# Side-chain edits in a nanobody against a Colpodellida acetyltransferase domain protein

The target is a maltose/galactoside acetyltransferase domain-containing protein from Colpodellida, and the sequence used may represent a single domain. Its modelled binding site consists mostly of loops, with some helix and strand residues.

Target sequence: MDLIREKDGASRRRRFENEEFRKMVSGELYRVDELLNSGLREAKIICEAYNNRRAADVSAAANMPLLRMLFGAVGEGSFIEPPLRVDYGFNTELGRDVYMNYDTVILDVAPVKIGSFVKFGPGVHIYTAGHPLDPQQRKDKLEYGQPITIEDNVWVGGRVCVMPGVTIGRNSVIGAGSVVTKSIPPDCVAVGVPCKVVRKLPTTDGQDQNGNGQDEVKGA

Starting nanobody: QVQLQESGGGLVQAGGSLRLSCAASGRIEDLGNVGWYRQAPGKERELVATIFKNGYTYYADSVRGRFTIARDNAKNTVYLQMNSLNPEDTAVYYCNARKLIGGYGDLPDYWGQGTQVTVSS

Folding the sequences together gives this model.
Amino acid sequence: MDLIREKDGASRRRRFENEEFRKMVSGELYRVDELLNSGLREAKIICEAYNNRRAADVSAAANMPLLRMLFGAVGEGSFIEPPLRVDYGFNTELGRDVYMNYDTVILDVAPVKIGSFVKFGPGVHIYTAGHPLDPQQRKDKLEYGQPITIEDNVWVGGRVCVMPGVTIGRNSVIGAGSVVTKSIPPDCVAVGVPCKVVRKLPTTDGQDQNGNGQDEVKGA
Amino acid sequence: QVQLQESGGGLVQAGGSLRLSCAASGRIEDLGNVGWYRQAPGKERELVATIFKNGYTYYADSVRGRFTIARDNAKNTVYLQMNSLNPEDTAVYYCNARKLIGGYGDLPDYWGQGTQVTVSS
């Protein structure tokens, strides 16, 4: 902890200025170099401090300084049950009132954007990272990242894996144990391996209040 | 086999705007990332902007706030809207696409031929 001077993840991220970092966050094939390794070590140090606190020291107020040091952004009211593990942390942004249960893993080599009011069941895994399918490129230690977005008010059930490049649309519910290989539209329930839509929810966008384009009379 | 065709380059005065287009011979939604790169004379090719399969966008710091990348699946095209151009934006602009199947080494990047953008002072 004493070797990490920055108080937020955005400031930590600003130190990462080289070609391999650019490749990593922009979706090109990259290799982990010494700079990237240092980012992984910093995230491990912060996560160790977060995860090894005594139970009496785990609260929304006590969590927030460490979460802000770890992540690129964290909105008010957000709470993450330890243990938490991430690759970098600073490529992940959380909205407000986010709840994550135990054993969350976020491999954020590419951007992870988590909206407000999102809930994770225990053991949710967010995978922006991958290795090439080509065997020689794997031997060459090449990696890639694809960003993941979880929009507002999504509920991700326990032990769900979210695969690279997926967007989960607002208000949707992902059944426990699912593997989300493709983006999920808003206002759905989706389950399974591979995860598929099984039900539509009533939409907030589809709730036409019959405004009919007329302006409401303004109060005086 | 995917072929990419850029268009929309040209000469523009500083402060002006251009819109580049990258048309694909295959379905654009089957491609993973689509990126714009540029290469000025005597310089290395640099990434300008990327649009990912899921719609997330990345911009180089030098163009953030001035350039916008967008995908139009109906027209099978990716656009780069370039506003507030300055002479330092003068370069050949290239479109690049990669199919998203784990970055296969034998699935090459597809590159367009390039389109010249020249910004006069």

Numbering is sequential along each chain and follows no antibody convention. All structures and binding effects described here are computed, and none is measured. Each round edits the parent sequence, the best design so far, and is compared with it.

## Isoleucine in place of Thr50

Isoleucine in place of Thr50, in the binder's CDR2, is computed to be unfavorable. Threonine only grazes target Ser26, and the variant cannot be placed reliably, so the contacts leave the cause open.

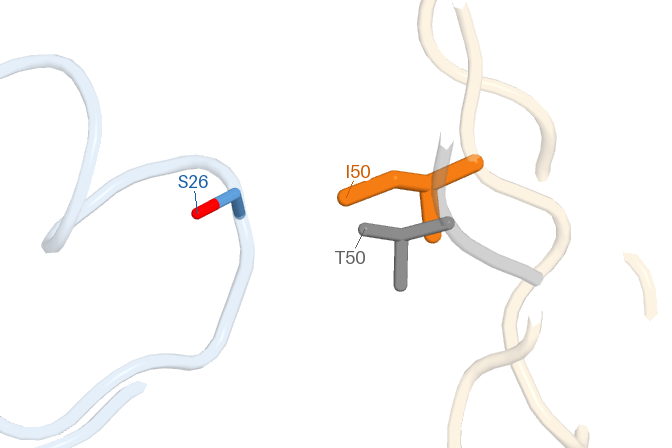
Isoleucine in place of Thr50 beside target Ser26, with the old side chain gray, the new one orange and the target blue. Here and below, any dashes link polar atoms that lie close in one sampled model; the text follows the consensus of the predictions, so the two can differ.

## Tryptophan in place of Asn54

Tryptophan in place of CDR2 Asn54 is computed to be strongly unfavorable. Asparagine hydrogen-bonds to the backbone of target Pro147 and rests against target Gly165. The variant has no dependable pose, but a bulky indole plausibly fits poorly where a small amide meets the main chain.

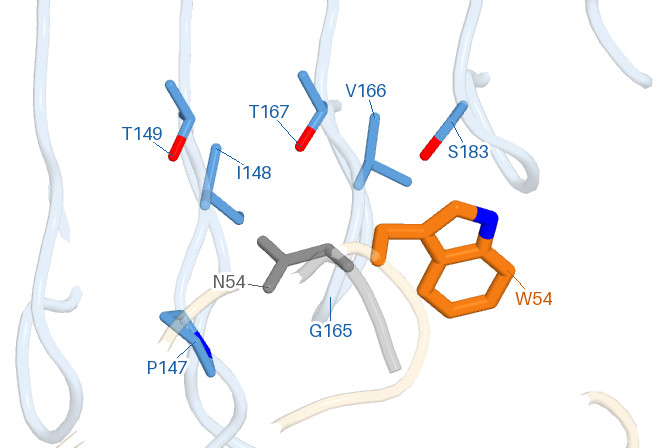
Tryptophan in place of Asn54, overlaid on the parent pose, near target Pro147, Thr149 and Gly165.

## Isoleucine in place of Phe52

With isoleucine in place of CDR2 Phe52, the computed effect is strongly unfavorable. The phenyl ring lies against target Ser26, Gly27, Gln146 and Pro147, bridging stretches far apart in sequence. A smaller, branched side chain may be unable to span them, although the variant's placement is too uncertain to confirm this.

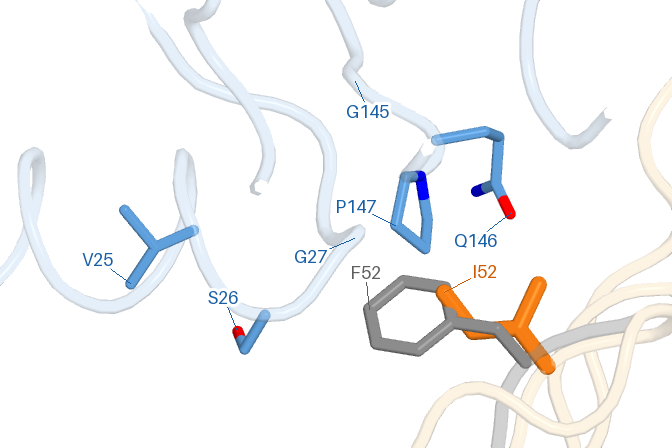
Isoleucine in place of Phe52, overlaid on the parent pose, with target Ser26, Gly27, Gln146 and Pro147.

## Tyrosine in place of Phe52, tryptophan in place of Tyr56, phenylalanine in place of Tyr58

Together, these CDR2 edits are computed to be unfavorable. In the parent sequence, Phe52 forms its bridge, Tyr56 covers target Pro111 and Pro147, and Tyr58 meets target Ser26. Keeping the positions aromatic is apparently insufficient, but no trustworthy pose emerges and no single edit can be blamed. The starting nanobody remains the parent sequence.

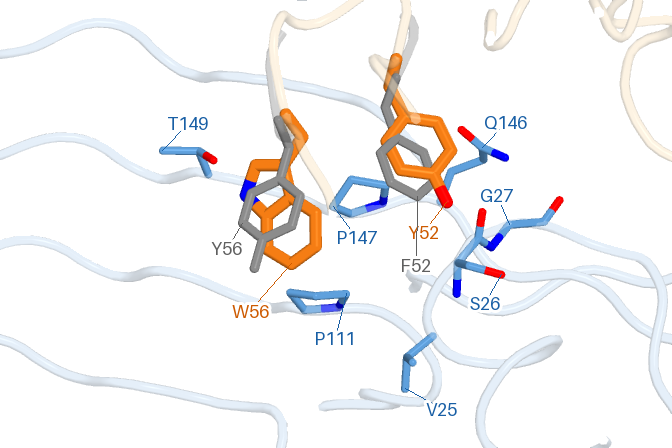
Tyrosine in place of Phe52 and tryptophan in place of Tyr56, overlaid on the parent pose, near target Ser26, Pro111 and Pro147.

## Glutamine in place of Asn33

In CDR1, glutamine in place of Asn33 is computed to be favorable and is carried forward. The amide keeps its hydrogen bond to target Gln146, while its backbone partner changes from target Gly27 to Ser26. The nanobody also shifts, and its Asn54 trades a hydrogen bond to the backbone of target Pro147 for one to Thr149. The extra methylene may let the binder settle more comfortably while preserving the polar link.

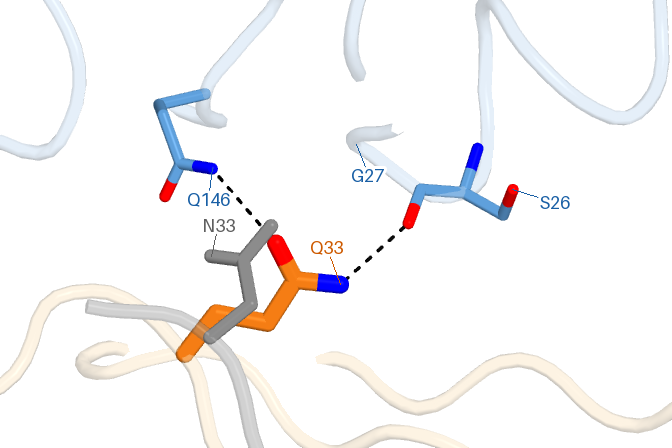
Glutamine in place of Asn33, with target Ser26, Gly27 and Gln146.

## Glutamine in place of Asn54

Glutamine in place of Asn54 is computed to be favorable and joins the parent sequence. Asparagine touches target Pro147 and hydrogen-bonds to Thr149. Glutamine keeps the proline contact but bonds instead to target Thr167 and the backbones of Pro147 and Gly165, suggesting that a longer, flexible amide reaches these loops better.

Elsewhere, binder Leu47 gains contact with target Glu28, binder Lys53 hydrogen-bonds to target Ser183, and binder Leu107 replaces Leu100 against target Gln146. These changes may also contribute.

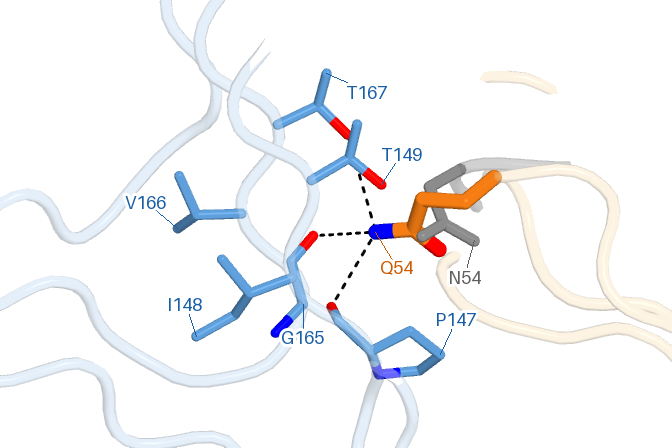
Glutamine in place of Asn54, with target Pro147, Thr149, Gly165 and Thr167.

## Alanine in place of Gly32, phenylalanine in place of Tyr56, lysine in place of Arg98

This combination, spanning all three CDRs, is computed to be favorable and is retained whole. Position 32 only brushes target Gln146 before and after. Phe56 keeps the contacts with target Pro111 and Pro147, whose nonpolar rings need no hydroxyl partner. Lys98 gives up arginine's hydrogen bond to the backbone of target Gly27 and merely skims Gly27 and Gln146, while binder Lys53 loses its bond to target Ser183. The contacts do not explain the gain, and no edit can be credited alone.

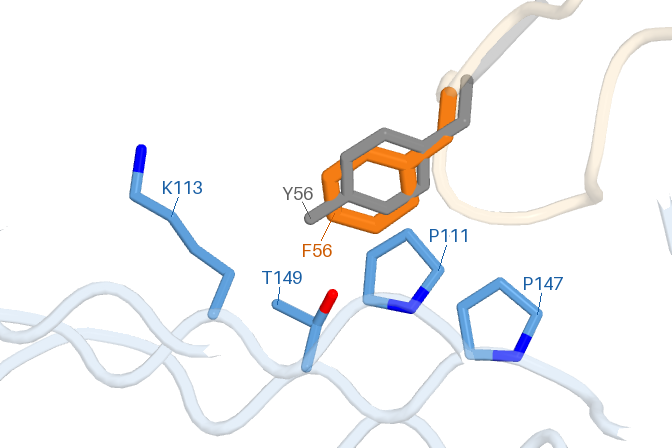
Phenylalanine in place of Tyr56, with target Pro111, Lys113, Pro147 and Thr149.

## Arginine in place of Lys53

Arginine in place of CDR2 Lys53 is computed to be neutral, so lysine stays. Lysine has only glancing contact with target Gly165 and Ser183, whereas arginine hydrogen-bonds to the Gly165 backbone. The cost of desolvating and ordering the side chain may offset that bond.

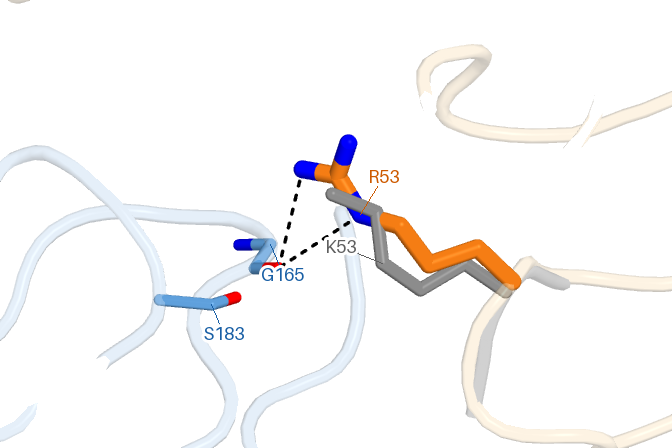
Arginine in place of Lys53, with target Gly165 and Ser183.

## Proline in place of Phe56

This round, with proline in place of Phe56, is computed to be unfavorable. Packing against target Pro111 and Pro147 disappears, and proline makes no lasting contact of its own. Losing the aromatic face is the likely cause, though proline may also strain the backbone.

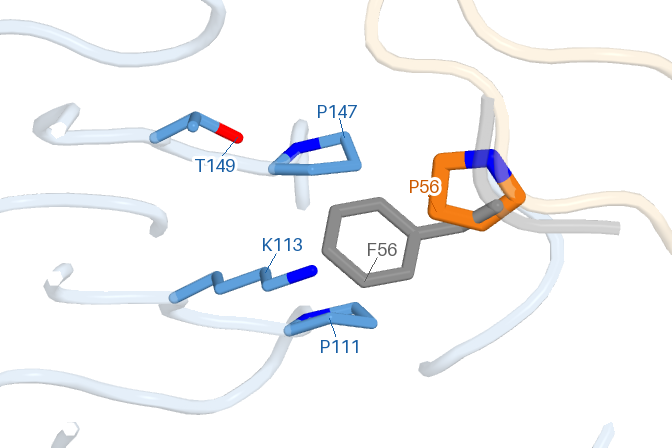
Proline in place of Phe56, with target Pro111 and Pro147.

## Leucine in place of Gln33

A strongly unfavorable effect is computed for leucine in place of Gln33. Although similar in size, leucine cannot supply the hydrogen bonds to target Gln146 and the Ser26 backbone, and it hardly engages the surface. Binder Leu47 and Leu107 also lose contact with target Glu28 and Gln146, respectively. The amide thus appears to help seat the wider interface.

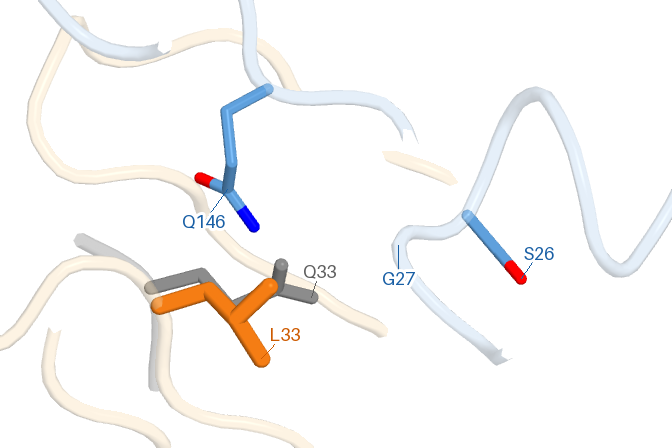
Leucine in place of Gln33, with target Ser26, Gly27 and Gln146.

## Arginine in place of Lys99

Arginine in place of CDR3 Lys99 is computed to make little difference and is not kept. Neither residue holds a persistent target contact, and the charge is unchanged.

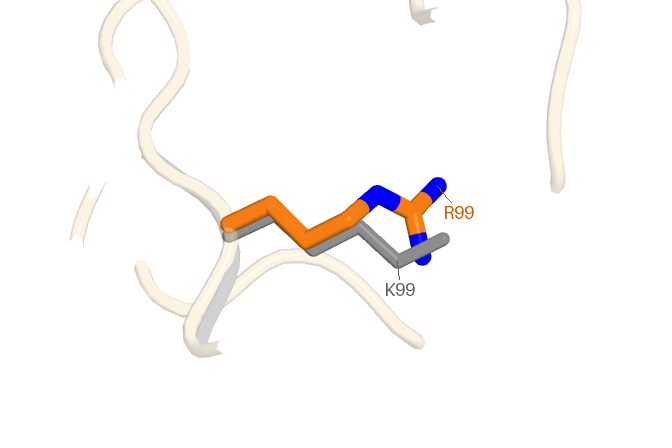
Arginine in place of Lys99, with no target residue near enough to draw.

## Phenylalanine in place of Asp106

For phenylalanine in place of CDR3 Asp106, the computed result is neutral, and aspartate remains. Aspartate lies against target Leu133. The ring instead meets target Tyr144 and Gln146, which binder Leu107 relinquishes, so one nonpolar group may simply stand in for another.

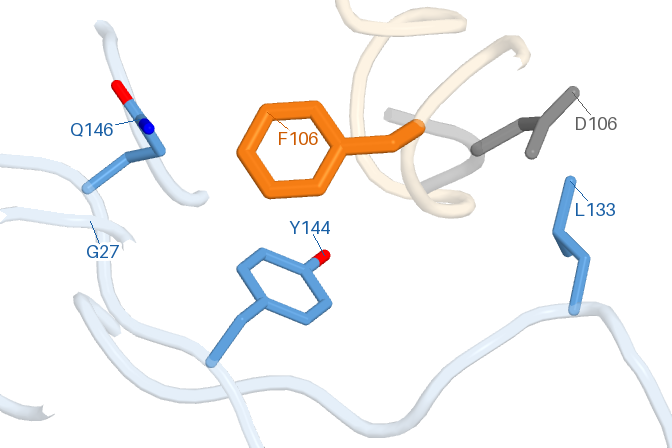
Phenylalanine in place of Asp106, with target Leu133, Tyr144 and Gln146.

## Alanine in place of Gly105

Alanine in place of CDR3 Gly105 is computed to be about equivalent and is not adopted. Its backbone keeps the hydrogen bond to target Tyr144, and it now packs against that residue too. Binder Lys53, Tyr104 and Leu107 gain contacts with target Ser183, Met163 and Asp134, respectively. However, binder Asp106 leaves target Leu133, and Leu107 leaves target Tyr144 and Gln146. The gains and losses plausibly cancel.

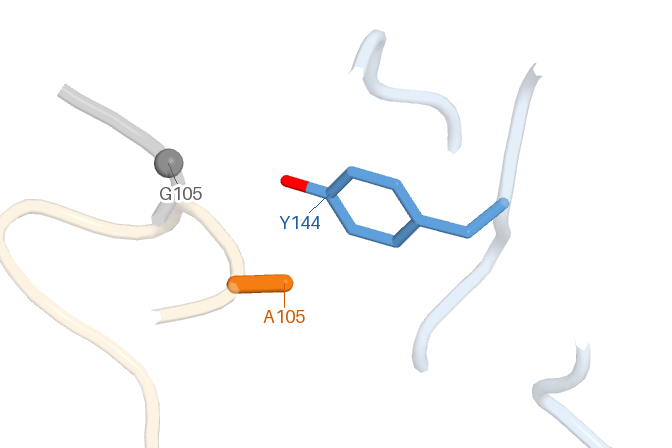
Alanine in place of Gly105 beside target Tyr144, with the parent binder overlaid on the new pose.

## Valine in place of Tyr104

Valine in place of CDR3 Tyr104 is computed to be neutral, leaving the parent sequence unchanged. Both side chains rest on target Leu133, suggesting that this contact does not require a ring.

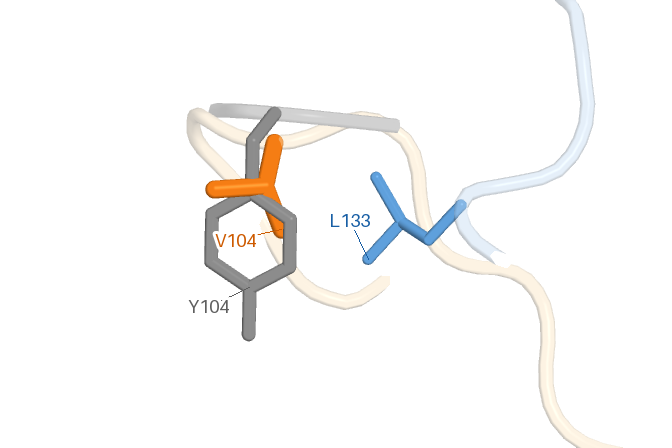
Valine in place of Tyr104, with target Leu133.

## The final design and the target's preferences

The best design carries Ala32, Gln33, Gln54, Phe56 and Lys98. It is computed to be far more favorable than the starting nanobody, and its interface is predicted with confidence.

Final nanobody: QVQLQESGGGLVQAGGSLRLSCAASGRIEDLAQVGWYRQAPGKERELVATIFKQGFTYYADSVRGRFTIARDNAKNTVYLQMNSLNPEDTAVYYCNAKKLIGGYGDLPDYWGQGTQVTVSS

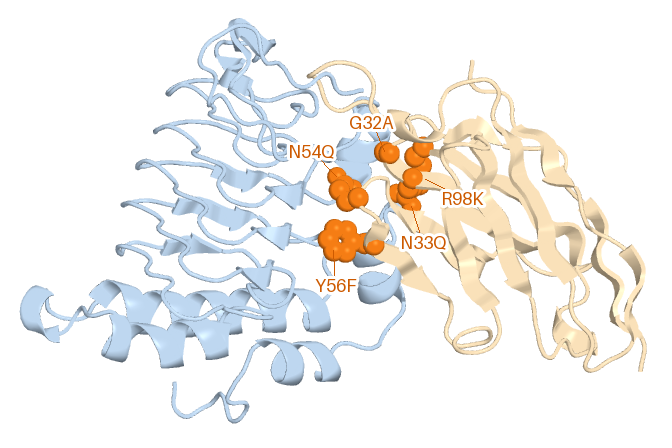
The final complex, with the target pale blue, the binder pale orange and side chains that differ from the start as orange spheres.

The predictions favor flexible amides that reach the target's backbone, supported by aromatic packing from CDR2. Glutamine suits position 33, bonding to target Ser26 and Gln146, and position 54, bonding to target Pro147 and Gly165. Phenylalanine suits position 52, bridging target Ser26 and Gly27 to Gln146 and Pro147, and a ring at 56 covers target Pro111 and Pro147. Framework Tyr37 and Leu47 engage target Glu28, though neither is tested by an edit.

The predictions disfavor leucine at 33, isoleucine at 50 or 52, tryptophan at 54, proline at 56, and the combination of Tyr52, Trp56 and Phe58. Positions 53, 99 and 104 to 106 tolerate the edits tried without benefit, even where a new contact forms.